The target was the ribosome association toxin RatA from Alphaproteobacteria, or possibly one domain of it: MPTHNEIKLLPHRPSQLFDLVSDIEKYPEFLPWCLSVSQISCKQESDHEIIIADMEIGFQFFRETIRTRVILNRPDDNENGGSVEVEYINGPLKYLRNHWLFKPVDMKSCELDFFVEFEFKSILFQQLIGSLFHQAVKKMVLAFEVRAKELFGDD

The starting design was a 64-residue minibinder: SKEIERILNKAIEALKNKDDEEFDRLMKELLEVLARELGVEFSESKEEYIRLFVRGFLKDFFVN

The predicted pose of the binder on its target:
């Protein structure tokens, strides 16, 4: 099962990174393969929020839609970390597991723990995209880092 | 597979260099390897579909 994990110290507060990652409707602004994101529903629980969302991905003539349940646990920049946890509902994948963990380190920084695991249902797409799995995921994580720098500045 | 990964990494570089001839050569190689690994023969329309998909995927993730 292809998996990718990155643990990074970033010069942004947990709340800033959480706001970036949880603002999924903005993904098309900085992820060129992400064509659109639609929130189907949003439900506030006592200590977390649950979003059902559709993400349309594409390249030229190709279009696929991934439906997920996104569980949001907002961090406290002082003591408690937060998370964005993604559960797969439906789409072109056999399975998807993804989380973003935001752990406060000091007043200005966050330890980001990123994890993703997926395979395509299509053996053709799995042979093509899956052969570059780690490289593609690294590029995606980098795009979030670049976006964070644009939104929140350098240290 | 590692053979497909090697071809795709070279194709990324061909796209960055705007080397259409090398990209086309690599796509022919890719199609041969895919056909062998999947145990199929691709129609001309399926081969065109794969070439367009790969170009778009590599450009959007690795070149742009």

The site on RatA was largely hydrophobic. It combined a helical stretch from Ile123 to Lys139, an aromatic-rich segment from Gly58 to Phe62, and the loop residues Pro32 and Trp33. All structures and effects below were computed by modelling the interface, and none was measured. Each replacement was made in the binder and compared with the best design at that point, called the parent sequence.

## Round 1: position 5

The replacement p.Glu5Lys, in helix 1, ranked about level with the parent sequence and was not kept. Both side chains only grazed target Ser131, Leu132 and Gln135, so the charge reversal probably had little to act on.

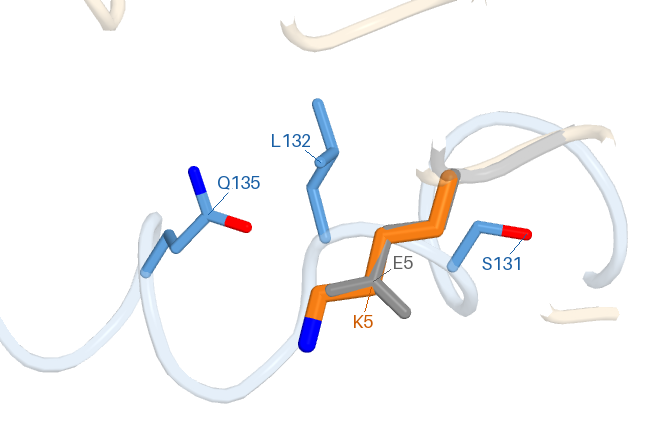
Binder p.Glu5Lys beside target Ser131, Leu132 and Gln135, with the old side chain gray, the new one orange and target residues blue. Throughout, dashed lines are the polar contacts of just the one model drawn; only those that persist from model to model count as bonds in the text.

## Round 2: position 60

In helix 3, p.Asp60Thr was predicted to stabilize the complex and entered the parent sequence. Aspartate had rested against target Phe59, whereas threonine also reached Pro32 and Trp33. An uncharged side chain with a methyl group plausibly suited these rings better than a carboxylate, which is costly to remove from water.

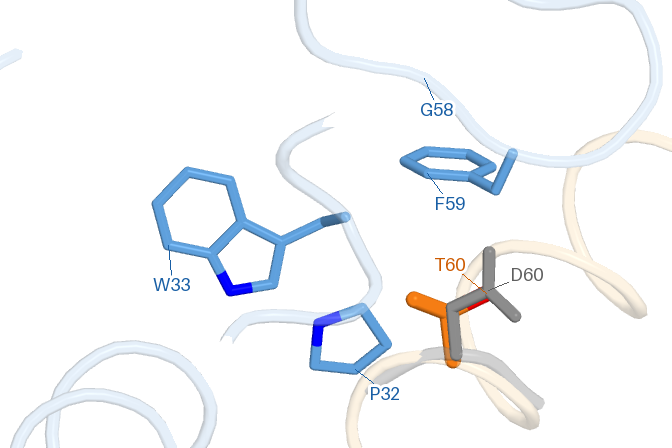
Binder p.Asp60Thr with target Pro32, Trp33, Gly58 and Phe59.

## Round 3: position 49

The helix 3 replacement p.Tyr49Phe was predicted to be harmless, though no improvement, and was set aside. Tyrosine had brushed target Phe62 and Phe125, while phenylalanine settled against Phe125. The hydroxyl group appeared dispensable.

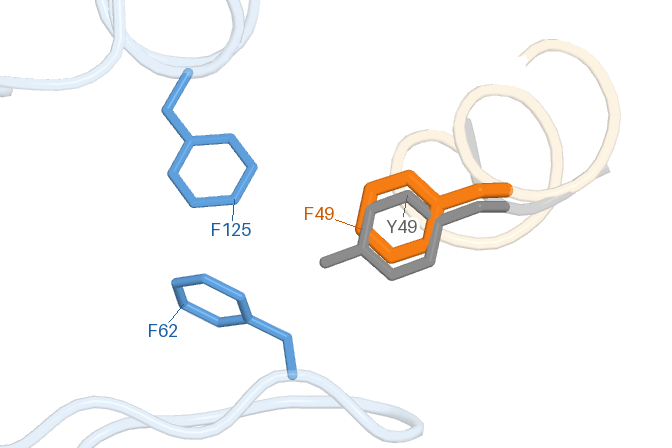
Binder p.Tyr49Phe with target Phe62 and Phe125.

## Round 4: position 45

With p.Ser45Gly, in helix 3, the ranking was essentially unchanged, and serine stayed. Neither residue made lasting contact with RatA, which probably explained the indifference.

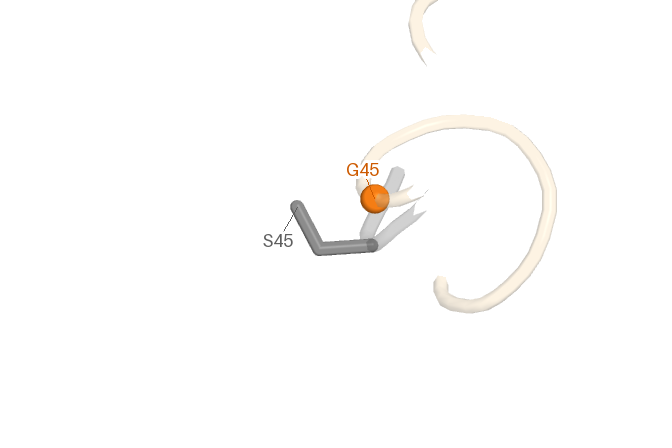
Binder p.Ser45Gly, with no target residue near enough to be drawn.

## Round 5: position 5

The replacement p.Glu5Ser was predicted to be neutral and was not adopted. Serine exchanged glutamate's glancing contacts for a hydrogen bond to the backbone of target Ser131. At the rim of an interface, such a bond may merely substitute for one to water.

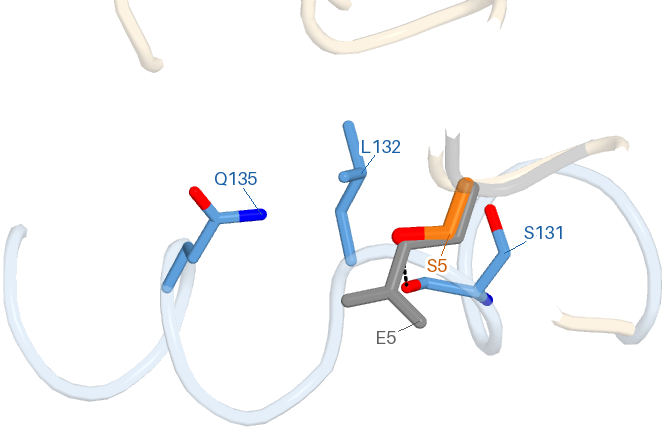
Binder p.Glu5Ser with target Ser131, Leu132 and Gln135.

## Round 6: position 57

Introducing p.Phe57Met into helix 3 neither raised nor lowered the ranking appreciably, so phenylalanine remained. The ring had lain against target Phe59, Ile129 and Leu132; methionine kept Phe59 and Ile129 and traded Leu132 for Leu128. A flexible nonpolar chain could apparently fill this space about as well.

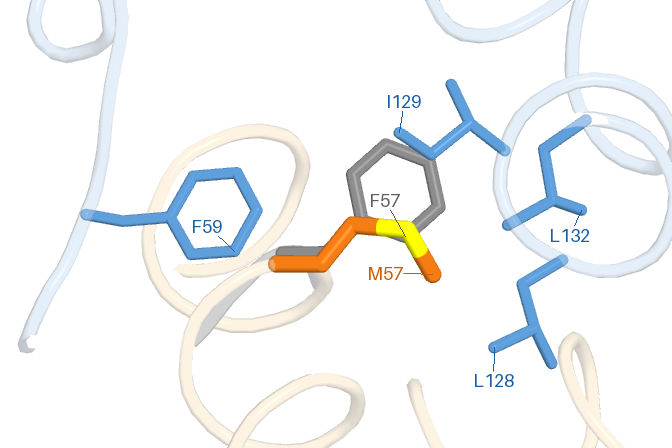
Binder p.Phe57Met with target Phe59, Leu128, Ile129 and Leu132.

## Round 7: position 30

In helix 2, p.Leu30Gln was predicted to destabilize the complex severely and was rejected. Leucine had packed against target Leu128, which glutamine scarcely reached. Binder Ile50 gained contact with Leu128, but binder Ile4, Leu8 and Leu34 lost their packing against target Gln127, Leu128 and Leu124, respectively. The polar amide may have unsettled a hydrophobic cluster that positioned helices 1 and 2.

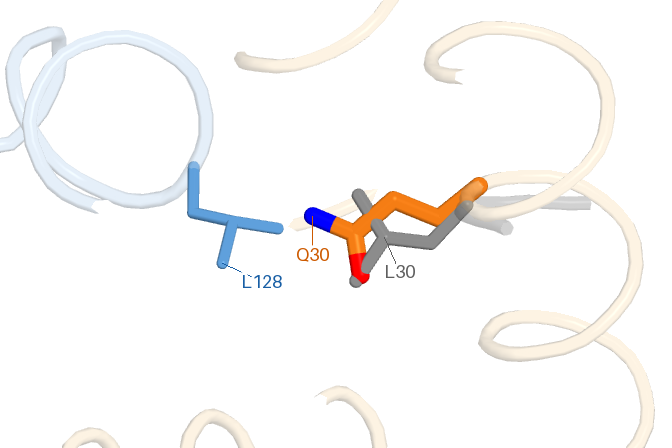
Binder p.Leu30Gln with target Leu128.

## Round 8: position 57

The replacement p.Phe57Asn ranked far worse and was discarded. Asparagine retained target Phe59 but gave up Ile129 and Leu132, and binder Phe62 lost contact with target Lys139. Together with the tolerance of methionine, this suggested that the position needed nonpolar bulk, though not necessarily a ring.

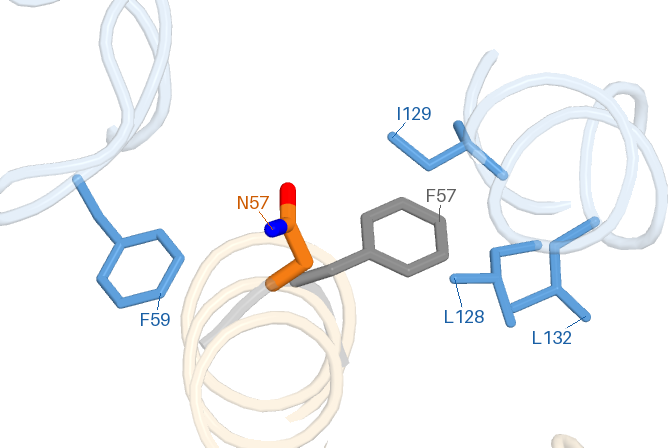
Binder p.Phe57Asn with target Phe59, Leu128, Ile129 and Leu132.

## Round 9: position 37

No appreciable effect was predicted for p.Glu37Ser in helix 2, and the parent sequence stood. Glutamate, hydrogen-bonded to target Gln127 in the starting design, made only marginal contact with it in the parent sequence. Serine formed a hydrogen bond there, but as at position 5, this seemed to add little.

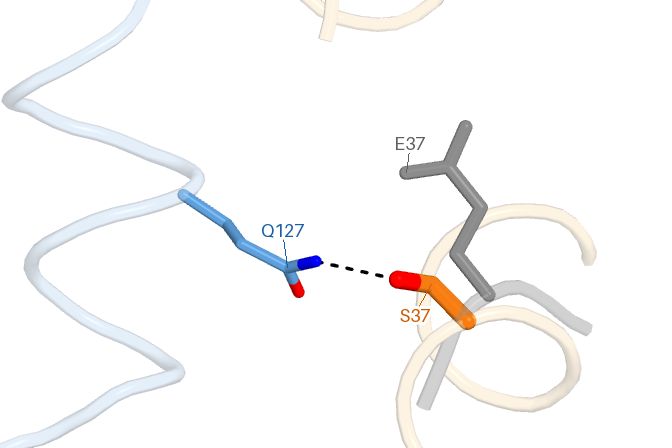
Binder p.Glu37Ser with target Gln127.

## Round 10: position 50

The helix 3 replacement p.Ile50Phe was predicted to be very harmful and was dropped. Isoleucine had sat against target Leu124, whereas phenylalanine met Leu128. Binder Leu38 picked up Leu124, and binder Phe53 lost target Ile129. The larger, rigid ring probably crowded a closely fitted region and displaced neighboring side chains.

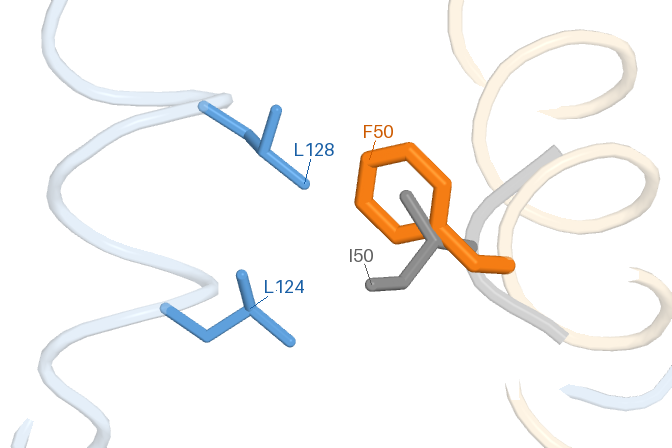
Binder p.Ile50Phe with target Leu124 and Leu128.

## Round 11: position 61

The design carrying p.Phe61Val, in helix 3, ranked better and became the parent sequence. Phenylalanine had contacted target Trp33, Phe59 and Ala136, while valine kept only Ala136. The contacts alone did not explain the gain. A compact nonpolar residue may simply have fitted more easily beside binder Thr60, which also lay against target Trp33 and Phe59.

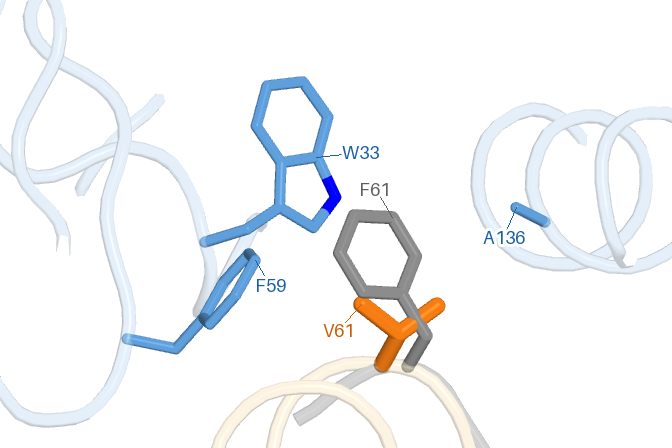
Binder p.Phe61Val with target Trp33, Phe59 and Ala136.

## Round 12: position 53

Destabilization of the complex was predicted for p.Phe53Asp in helix 3, and it was not retained. Phenylalanine had nestled among target Phe59, Phe62, Phe125, Leu128 and Ile129. Aspartate instead lay against target Phe61 and hydrogen-bonded to the backbone of target Phe61 and Phe62. Binder Leu38 and Leu52 gained target Leu124 and Gln60, respectively, while binder Thr60 lost target Phe59. The new bonds apparently could not repay the loss of a ring from this hydrophobic pocket.

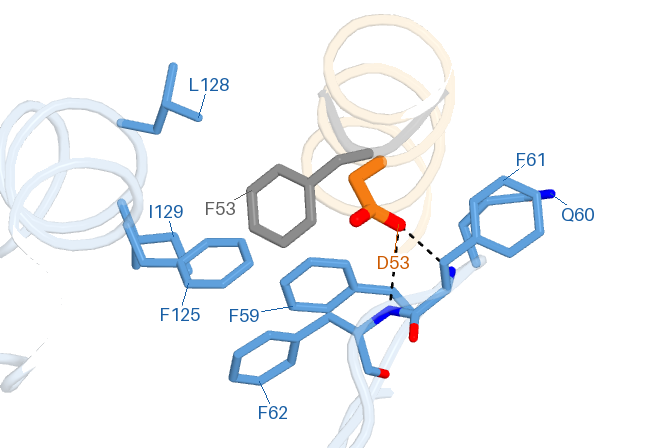
Binder p.Phe53Asp with target Phe59, Gln60, Phe61, Phe62, Phe125, Leu128 and Ile129.

## Round 13: position 61

The replacement p.Val61Glu ranked worse, so valine was kept. Both residues packed against target Ala136, leaving no change in contacts to account for the decline. Placing a carboxylate against a nonpolar surface was a possible cause, consistent with valine outranking both a charged and a bulky residue here.

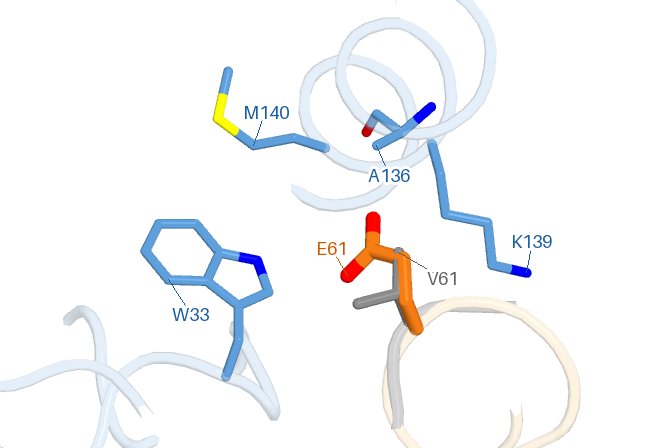
Binder p.Val61Glu with target Trp33, Ala136, Lys139 and Met140.

## Round 14: position 38

In helix 2, p.Leu38Met was predicted to be harmless but brought no advantage, and leucine stayed. Methionine preserved the contact with target Ile123 and extended to Leu124. Either nonpolar chain seemed adequate for this end of the site.

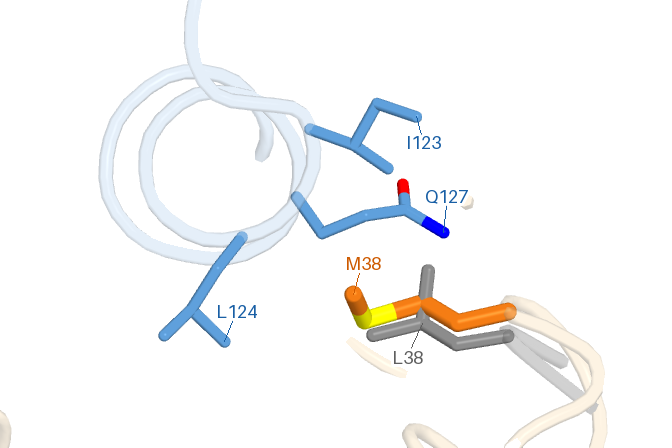
Binder p.Leu38Met with target Ile123, Leu124 and Gln127.

## Round 15: position 34

The helix 2 replacement p.Leu34Ile was predicted to be harmful and was not carried forward. Both isomers contacted target Leu128, and binder Leu38 gained target Gln127, so the contacts offered no clear explanation. Isoleucine branches closer to the backbone, which may have suited the helix or its local packing less well.

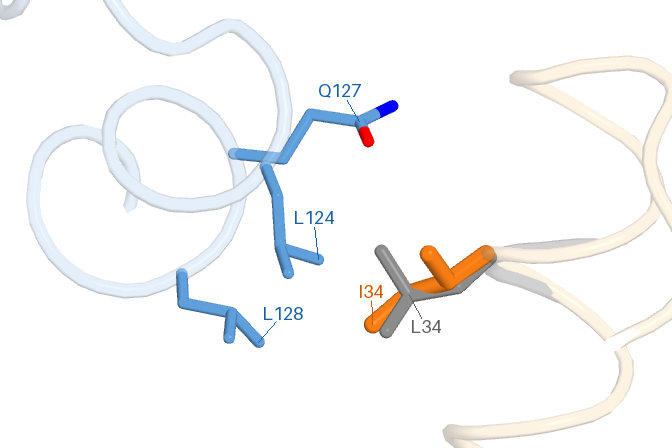
Binder p.Leu34Ile with target Leu124, Gln127 and Leu128.

## Round 16: position 52

With p.Leu52Phe, in helix 3, the design ranked much as before, and the parent sequence was retained. Both side chains rested on target Phe61, where pairing aromatic rings appeared to offer nothing beyond leucine's packing.

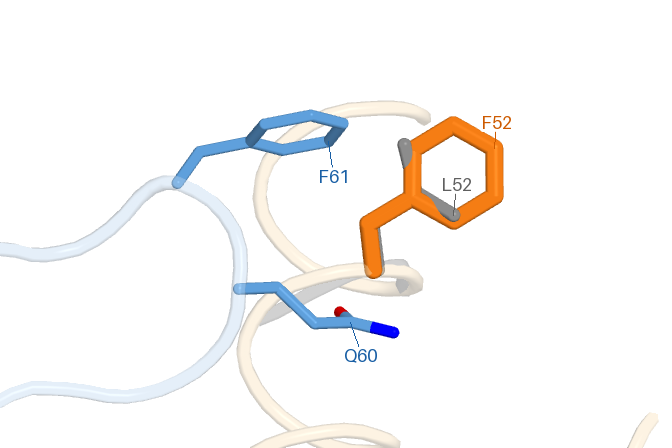
Binder p.Leu52Phe with target Gln60 and Phe61.

## Final design and site preferences

The best design carried p.Asp60Thr and p.Phe61Val, ranked better than the starting design and had a confidently predicted interface. Its sequence was: SKEIERILNKAIEALKNKDDEEFDRLMKELLEVLARELGVEFSESKEEYIRLFVRGFLKTVFVN

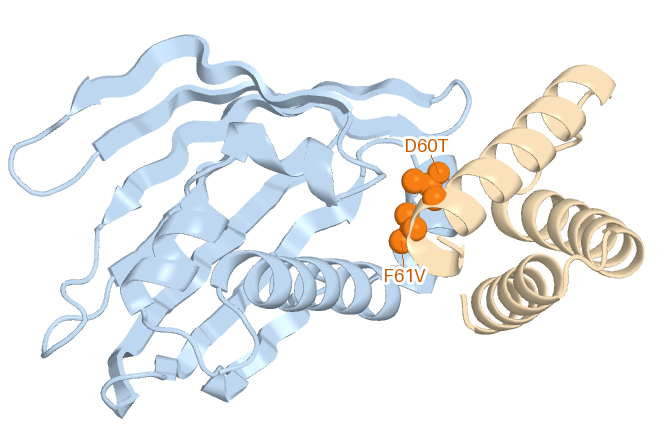
The whole final complex, with the target pale blue, the binder pale orange and the side chains that differ from the start as orange spheres.

The predictions favored a hydrophobic interface centered on binder helix 3. Position 53 was best served by phenylalanine in the pocket between target Phe59, Phe62, Phe125, Leu128 and Ile129, and position 57 by a large nonpolar residue, either phenylalanine or methionine. Leucines at binder positions 30 and 34 were preferred against target Leu128, and isoleucine at 50 against target Leu124. Compact, uncharged residues were favored farther along helix 3: threonine at 60 beside target Pro32, Trp33 and Phe59, and valine at 61 against target Ala136. Binder Ile4, Leu8, Asn9, Val54 and Phe62 also contacted RatA but were never varied.

Binder positions 5, 37, 38, 45, 49 and 52 tolerated the replacements tried, and new hydrogen bonds at 5 and 37 brought no predicted gain. The predictions argued against polar or charged side chains at 30, 53 and 57, carboxylates at 60 and 61, aromatic bulk at 50 and 61, and branching near the backbone at 34.